# Designing a nanobody against Sulfobacillus CysQ

A protein surface that mixes greasy side chains, exposed backbone and charged groups poses a matching problem: a binder must cover the nonpolar parts without leaving polar groups buried and unpaired. Here that surface belongs to the 3'(2'),5'-bisphosphate nucleotidase CysQ from Sulfobacillus, and the binder is a nanobody (VHH) of 114 residues. All structures and binding effects below are computed, and none has been checked by experiment.

Target sequence: MTEWKVLAQGALDAVKAARAEILTIMKRVYEVQYKNDRSPVTEADMASQAVLIEKLHQVDPSIPVVSEELKTIDYDTRLTWPRLWMVDPLDGTKEFVRGNGEFTINVALIENHQAVIGVIDWPVGDITYMAIKNEGAYRLEKTGSIRLHSHSFSNPANVVISRSHRQSEIDWVRRSQIAIRSIDYVGSALKFCRIAEGRDDVYPRLTPNMEWDSAAGHILVAEAGGQVVDFLGHPLQYNKPDLHNEGFVAVGDWAAWREYFVRQGTFSK

Starting nanobody: DVQLQESGGGLVQAGGSLRLSCAASGSVDRISAMGWWRQAPGKEREFVARIFSGGLTFLADSVKGRFTISIDSAENTLALQMNRLKPEDTAVYYCFAYADDEYWGQGTQVTVSS

Predicted starting complex, target first:
């Protein structure tokens, strides 16, 4: 417990430093005529990664880092690690290019195929989300810290999906007999934050993504009272051979949503 | 769905000031960013100012020190205070908001005479 708190503080310090690098690059890019150019997003991503790796190494040099922008270490080697950092230095690159501010920095500590620490920094919102296994989920703001609780089960439900959404997510909600109160489109790991805050109830994703896109959000949702499961109904696992998710659904009130999914046969084959 | 209603454009002499307003209504709790773009005759639309829901602001180099962007969250009203106006600031000014989609106002004319 105390060790995880020290590591979580280190991750928090790392994302704050990475935020500063990203905001510096944004000042240059957004204050000149904005063009649909991916070069600045690559610069921001690489600057964020460089700072994250440096800071996480200073916290504990024995903990390896797996990151979107690093060469993948083979699974036989990764299995020997008692723990690893899983990092997405700039989640929501399309949103960075569009200039809507819906991009994040994601850092998670993985032990025994589970996320045990999650930190999601939202630079333009000036908010950091943090969770430690068994310690709860928190939103950290300039004015203080707020303990997060997911919204109680609701059908009709508030649904959040990616801005790069596909009709398949909407279709899945309908096939799952979930009545829709609202649908919001949000970029990056902010969708997990919306579930953990109790603003939205259900976040489905039917297309593959990488484990670093979900690991921090997963522990945040879980510590707020929710869960993130694959389409067999099993909580996502991390440090898998190919480091990716086939798809998932995140829900706020796991006890109630689990019962609902069983009643509806949502994950039955 | 967000609706944007603009006001405050007009004719002003160089060195003068104007305040543009943009009232947002509808699903305003979904707004993550608001701002202003402008388009002068014969030129491409250009960025002027942006404010994010967390209060972070960005201004184009050409207007830094002269323009201030702000939002009244109680009224969901975006403002652009434009001081020390120059003839080069003559343009149609468009309010925008980013929420579930991109929303744009119809534009308001600002004319700065020398």
């Amino acid at each position: 417990m105390t060790e995880w708190k020290v590591l979580a503080q280190g991750a928090l310090d790392a994302v704050k430093a990475a935020r500063a690098e990203i905001l510096t690059i944004m000042k240059r890019v957004y204050e000149v005529q904005y063009k649909n150019d991916r070069s600045p997003v690559t610069e921001a991503d690489m600057a964020s990664q460089a700072v994250l790796i440096e800071k996480l190494h200073q916290v504990d040099p024995s903990i390896p880092v797996v990151s979107e922008e690093l060469k993948t270490i083979d699974y036989d080697t990764r299995l020997t690690w008692p723990r690893l950092w899983m990092v997405d230095p700039l989640d929501g690159t399309k949103e960075f290019v569009r200039g809507n501010g819906e991009f994040t920095i994601n850092v998670a500590l993985i032990e025994n195929h589970q996320a045990v620490i999650g930190v999601i920094d939202w630079p333009v919102g000036d908010i950091t989300y943090m969770a430690i296994k068994n310690e709860g989920a928190y939103r950290l703001e300039k004015t203080g810290s707020i303990r997060l609780h997911s919204h109680s089960f609701s059908n009709p439900a508030n649904v959040v999906i990616s801005r790069s959404h596909r009709q398949s997510e909407i279709d899945w909600v309908r096939r799952s007999q979930i009545a829709i109160r609202s649908i919001d489109y949000v970029g990056s790991a902010l969708k997990f934050c919306r579930i953990a805050e109790g603003r939205d109830d259900v976040y489905p994703r039917l297309t593959p993504n990488m484990e670093w896109d979900s690991a921090a959000g997963h522990i945040l949702v879980a510590e707020a009272g929710g869960q993130v499961v694959d389409f067999l109904g099993h909580p996502l696992q991390y440090n898998k051979p190919d480091l990716h998710n086939e798809g998932f659904v995140a829900v706020g009130d796991w006890a109630a949503w689990r019962e609902y999914f069983v009643r509806q046969g949502t994950f039955s084959k | 769905d967000v609706q944007l209603q603009e006001s405050g454009g007009g004719l002003v002499q160089a060195g003068g000031s104007l305040r543009l307003s943009c009232a947002a209504s509808g699903s305003v709790d979904r707004i993550s960013a608001m701002g202003w773009w402008r388009q002068a005759p014969g030129k491409e639309r250009e960025f002027v100012a942006r404010i994010f829901s967390g209060g972070l602001t960005f201004l184009a180099d050409s207007v830094k020190g002269r323009f201030t962007i702000s939002i009244d969250s109680a009224e969901n009203t975006l403002a652009l205070q434009m001081n020390r106006l120059k003839p080069e600031d003559t343009a149609v000014y468009y309010c925008f908001a980013y929420a579930d989609d991109e929303y744009w106002g119809q534009g308001t004319q600002v004319t700065v005479s020398s």

Numbering runs sequentially along each chain rather than following an antibody scheme. Edits are always in the binder, and each trial is made on and compared with the template, meaning the best design so far.

## Trial 1: G54R

Binder G54 in CDR2 has no side chain, and its contacts are unknown because the starting design has no reliable modeled pose. With G54R under evaluation, the result is a predicted tighter binder than the template.

R54 lies against target W122, G125 and I127, hydrogen-bonds to the G125 backbone and forms a salt bridge with E141. Arginine probably suits this spot because its long stem covers nonpolar surface while its charged tip reaches an acid. G54R is carried forward.

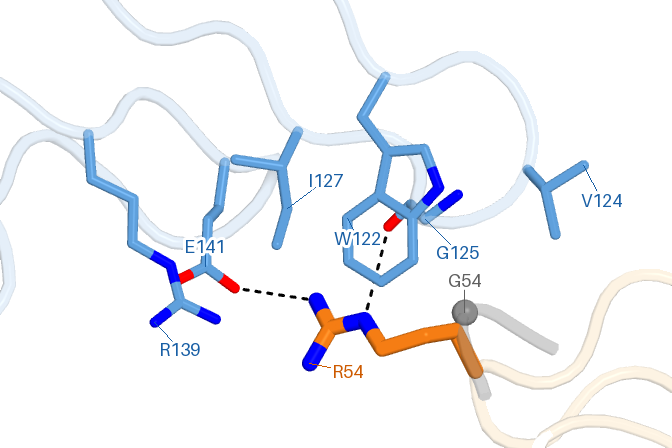
G54R near target W122, G125, I127 and E141, with the old side chain in gray, the new one in orange and target residues in blue. Throughout, dashed lines are the polar contacts of just the one model drawn; the text goes by what most predictions agree on, which may be fewer bonds.

## Trial 2: F52N

Binder F52 in CDR2 touches target M26, Y30, G99, N100, G101 and V124. With F52N, predicted binding goes down sharply.

No dependable pose emerges. A small polar amide probably cannot replace a ring that bridges helix and loop surfaces, and F52 stays.

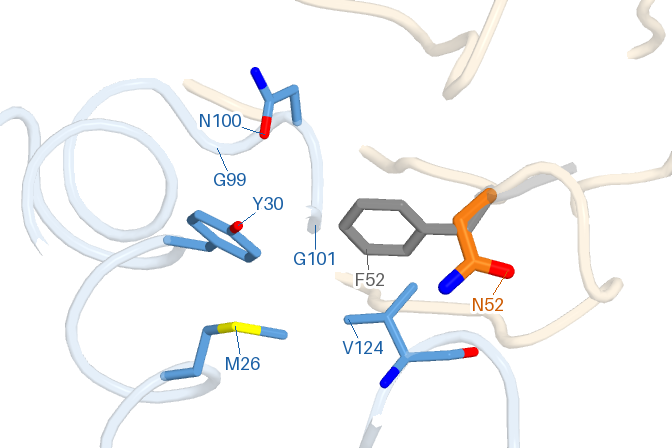
F52N overlaid on the template's pose, with target M26, Y30, N100 and V124.

## Trial 3: L56V

Binder L56 in CDR2 rests on target V124. The L56V variant, built from the template, is predicted to be by far the weaker binder.

The model cannot place it with confidence. Valine is also nonpolar, but it is shorter and branches nearer the backbone, so it may fail to reach V124. L56 stays.

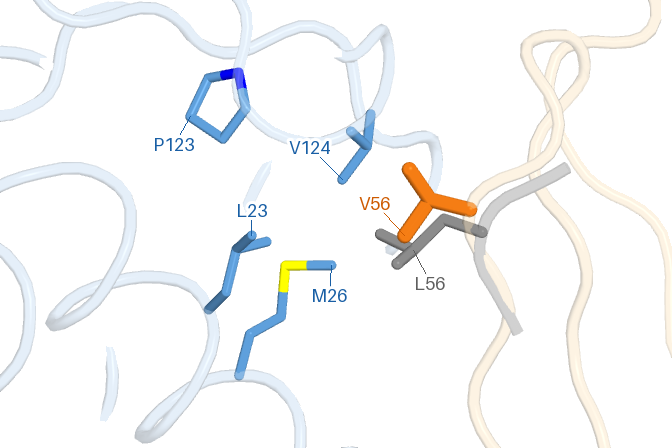
L56V beside target L23, M26 and V124.

## Trial 4: F52Q+F58Y+D100E

Binder F52 spans the patch around target M26, Y30 and V124, F58 in CDR2 lies on target M26, K27 and Y30, and D100 in CDR3 pairs with target R163. Introduced together, F52Q+F58Y+D100E are a large setback for predicted binding.

The pose becomes uncertain, and the set is dropped. Losing the F52 ring is a plausible cause, given trial 2, but this trial cannot separate the three edits.

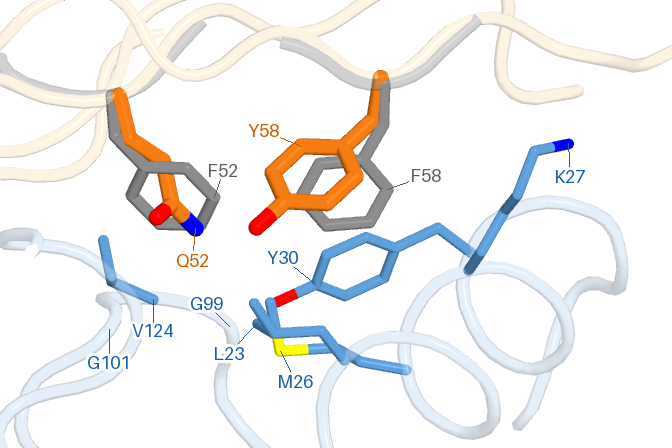
F52Q+F58Y overlaid on the template's pose, with target M26, K27, Y30 and V124.

## Trial 5: F58Y

This time only binder F58, the ring against target M26, K27 and Y30, is changed. Modeled binding strength for F58Y seems higher than for the template.

Y58 keeps those contacts and adds a hydrogen bond to the backbone of target L23, which may explain the gain. Elsewhere, binder R45 loses a backbone hydrogen bond with target Q33, and binder D61 leaves target E31. F58Y is carried forward.

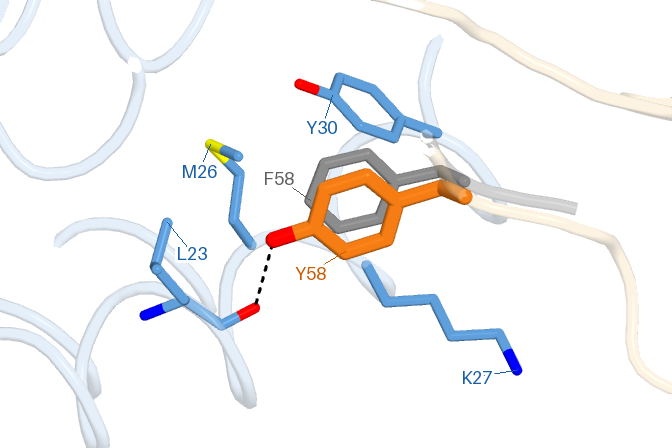
F58Y with target L23, M26, K27 and Y30.

## Trial 6: A33N

Binder A33 in CDR1 only grazes target G99. When A33N is modeled, it appears to impair binding severely.

There is no trustworthy pose to explain why. The larger amide might crowd this spot, where binder R50 already bonds to the G99 backbone. The template is unchanged.

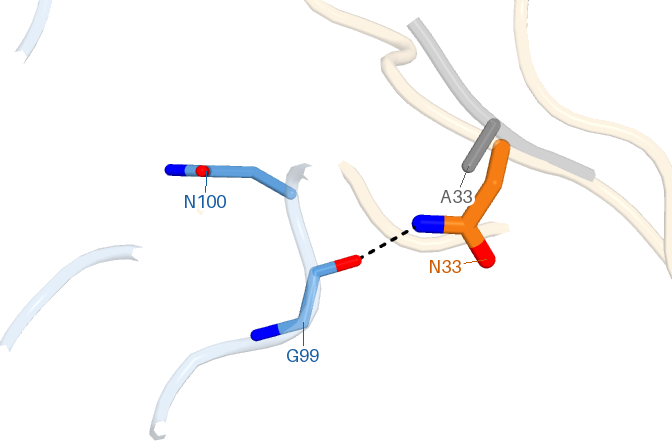
A33N next to target G99 and N100.

## Trial 7: A33N+R50M+Y58F

Binder A33 skims target G99, while R50 in CDR2 contacts target Y30 and hydrogen-bonds to the G99 backbone. Binder Y58 lies on target M26, K27 and Y30 and bonds to the L23 backbone. Evaluating A33N+R50M+Y58F gives a predicted binder much tighter than the template.

N33 now supplies the hydrogen bond to G99, M50 keeps the Y30 contact, and framework W37 joins it there. F58 retains its packing without the L23 bond. Binder F52 loses touch with target G99, and binder L59 loses a backbone hydrogen bond with target K27.

Since A33N alone is predicted to hurt, its effect evidently depends on context. One reading is that methionine frees G99 for asparagine while giving Y30 an uncharged neighbor, though no single edit can be credited. All three are carried forward.

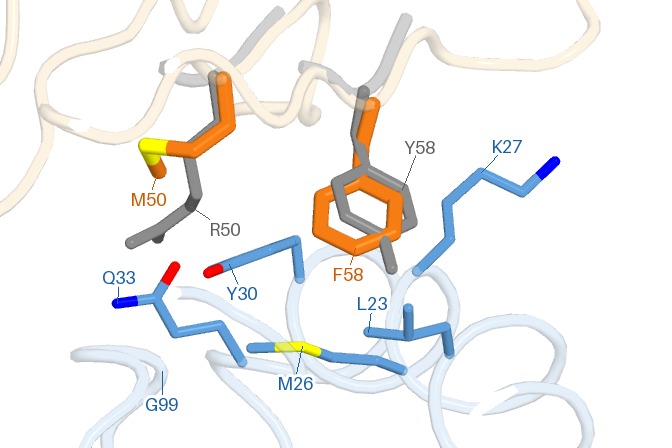
R50M+Y58F with target L23, M26, K27, Y30 and G99.

## Trial 8: D29S+M50I+S53T

Binder D29 in CDR1 and S53 in CDR2 have no lasting target contacts, while M50 sits against target Y30. With D29S+M50I+S53T, predicted binding drops steeply.

I50 still meets Y30, and S29 and T53 remain out of contact. Binder F52 loses target Y30 and binder R45 loses target Y34, while new contacts form from binder S32, R45 and F47 to target N100, Q33 and E31, respectively. Branched side chains may shift the interface, but the contacts do not identify a culprit. The set is dropped.

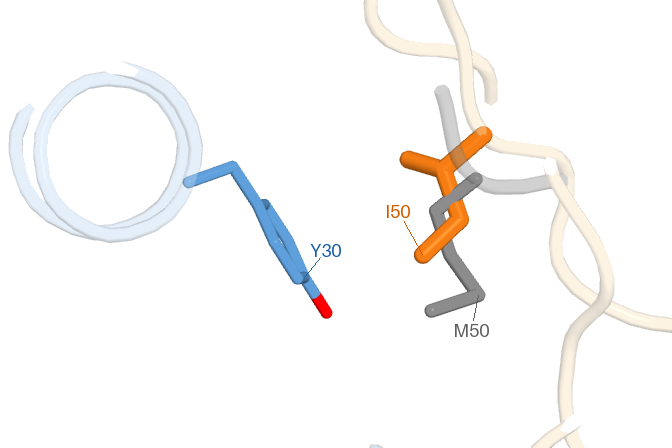
M50I beside target Y30.

## Trial 9: M50R+R54S+Y98F

Binder M50 touches target Y30, R54 reaches across target W122, G125 and I127 to E141, and Y98 in CDR3 leans on target N100. Built from the template, M50R+R54S+Y98F is expected to be a much weaker binder.

It has no well-defined pose. Serine cannot make the E141 salt bridge, and restoring R50 beside N33 recreates the pairing from trial 6. Either could matter, as could the missing hydroxyl at 98. None of the edits is kept.

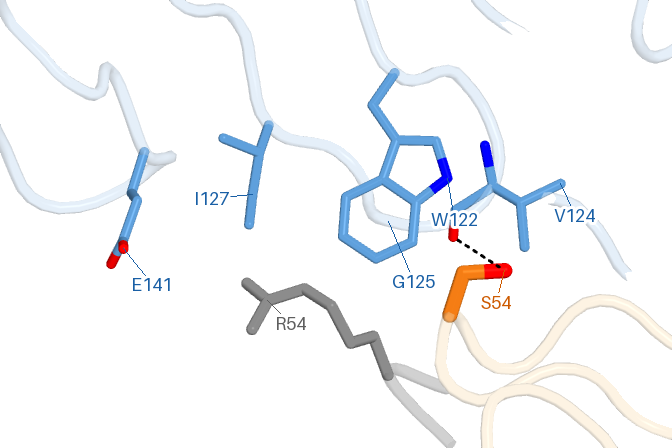
R54S with target W122, G125, I127 and E141.

## Trial 10: S32N+R54I+Y98K

Binder S32 in CDR1 brushes target N100, Y98 packs against that same residue, and R54 holds target G125 and E141. In this binder, S32N+R54I+Y98K is a major setback for computed binding.

Again the placement is unresolved. Isoleucine offers no polar tip and lysine no aromatic face, but their shares of the loss are unknown. The template stands.

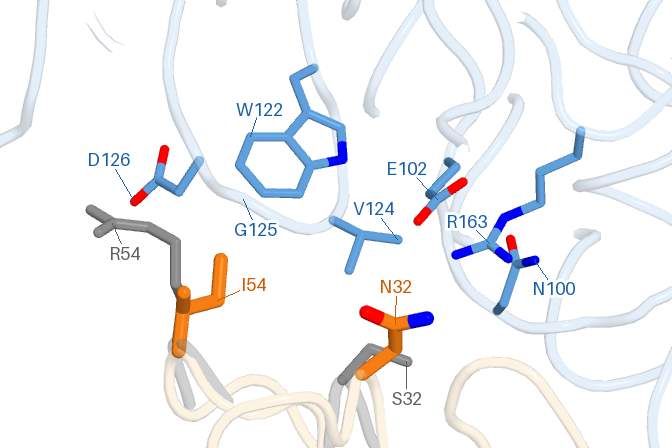
S32N+R54I overlaid on the template's pose, with target N100, W122, V124 and G125.

## Trial 11: R54T

Binder R54, with its packing on target W122, G125 and I127 and its bonds to G125 and E141, is now edited alone. Predicted binding strength for R54T seems lower than for the template.

T54 touches target W122, V124 and G125 and hydrogen-bonds to the V124 backbone, probably a partial compensation for losing I127 and the salt bridge. Binder R30 comes near the like-charged target R163, and binder F47 gains target E31. Binder R45 and F52 lose target Y34 and Y30, respectively. R54 stays.

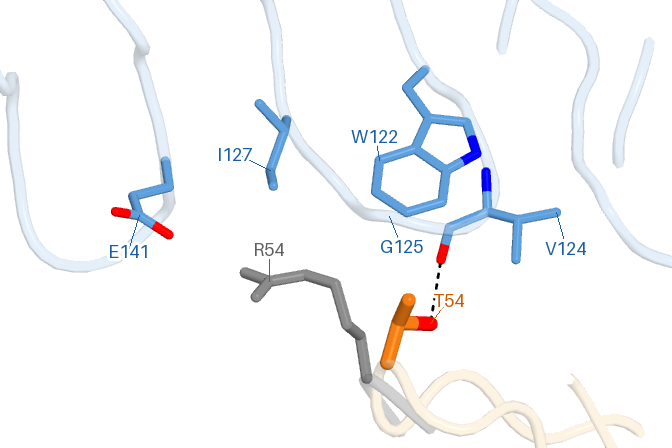
R54T with target W122, V124, G125, I127 and E141.

## Trial 12: R54G

This edit removes the binder side chain that links target W122, G125, I127 and E141. In the model, R54G appears to impair binding greatly.

G54 makes only faint contact with G125. Binder L56 picks up target L23, but the R45 and F52 contacts lost in trial 11 disappear here too. Arginine thus seems to remain important in the newer template, and it is retained.

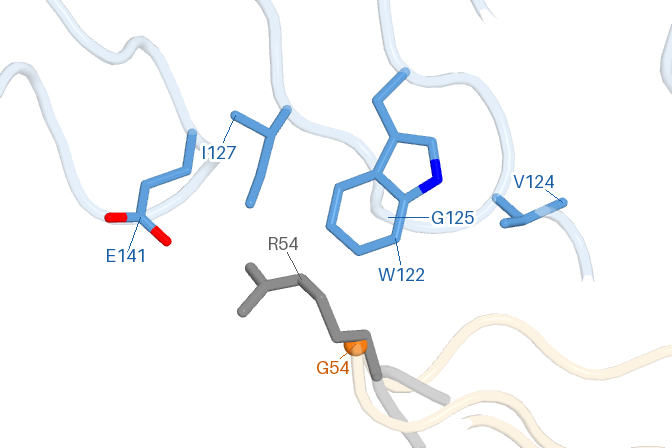
R54G with target W122, G125, I127 and E141.

## Trial 13: L56Y

Binder L56 has target V124 as its only partner. L56Y, when evaluated, yields a predicted looser binder than the template.

Y56 touches both target V124 and L23, while binder N33 and Y98 gain contacts with target N100 and R98, respectively. These additions do not explain the decline. Together with trial 3, the result suggests that leucine's size and shape fit best, and L56 stays.

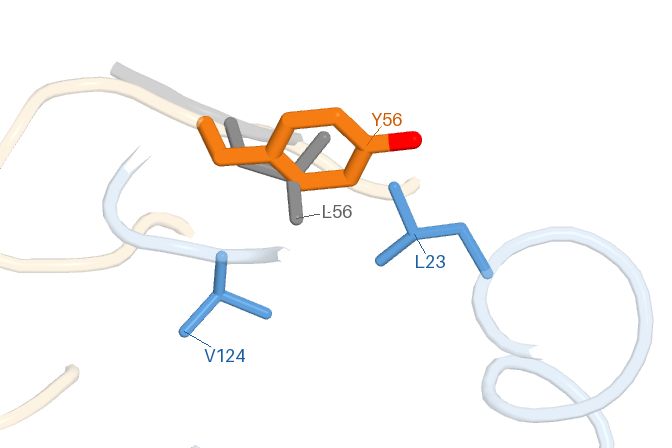
L56Y beside target L23 and V124.

## Trial 14: R54W

Binder R54 combines nonpolar contact on target W122 and I127 with polar bonds to G125 and E141. With R54W, expected binding falls a long way.

No convincing pose is found. Tryptophan is large but rigid and uncharged, so bulk alone apparently cannot stand in for arginine. The edit is dropped.

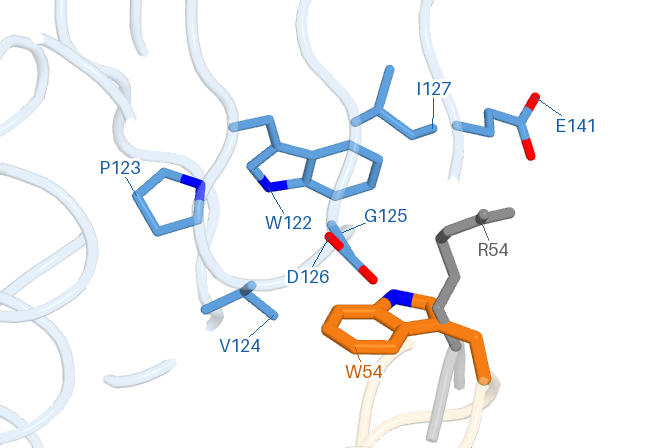
R54W overlaid on the template's pose, with target W122, G125, I127 and E141.

## What this target wants from a binder

The best design overall comes from trial 7 and differs from the start by A33N+R50M+G54R. It is predicted to bind far better than the start, with moderate confidence in the modeled interface.

Final nanobody: DVQLQESGGGLVQAGGSLRLSCAASGSVDRISNMGWWRQAPGKEREFVAMIFSRGLTFLADSVKGRFTISIDSAENTLALQMNRLKPEDTAVYYCFAYADDEYWGQGTQVTVSS

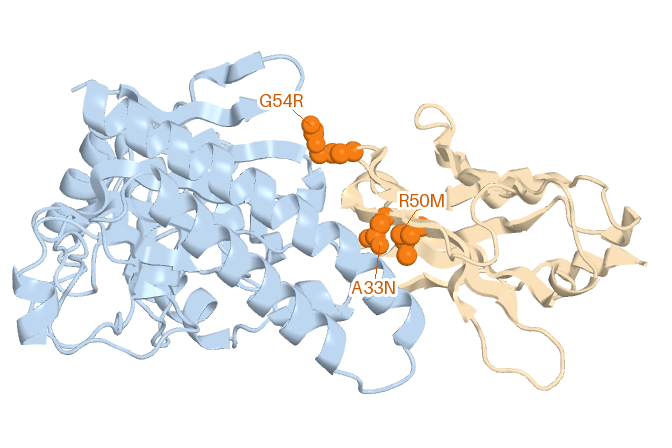
The whole final complex, with the target in pale blue, the binder in pale orange and side chains that differ from the start as orange spheres.

The predictions favor an interface led by CDR2. At binder 54 they favor arginine, which is long, flexible and positive enough to cross target W122 and I127 and pair with E141. Target Y30 and its helix want nonpolar cover from binder F52, M50 and an aromatic ring at 58, helped by framework W37 and F47. Leucine at binder 56 suits target V124. Asparagine at binder 33 can bond to the target G99 backbone, but is favored only in the company of M50 and F58.

Around the rim, binder D61 and D100 form salt bridges with target K27 and R163, and binder R45, Y98 and E102 meet target Y34, N100 and Q33, respectively. None of these is tested alone. Like charges also remain close, with binder D61 near target E31 and binder K64 near target K27.

The predictions argue against polar amides at 52, valine or tyrosine at 56, uncharged replacements at 54, and N33 alongside R50. They also caution against judging an edit by added contacts alone, or assuming that it behaves the same beside different neighbors.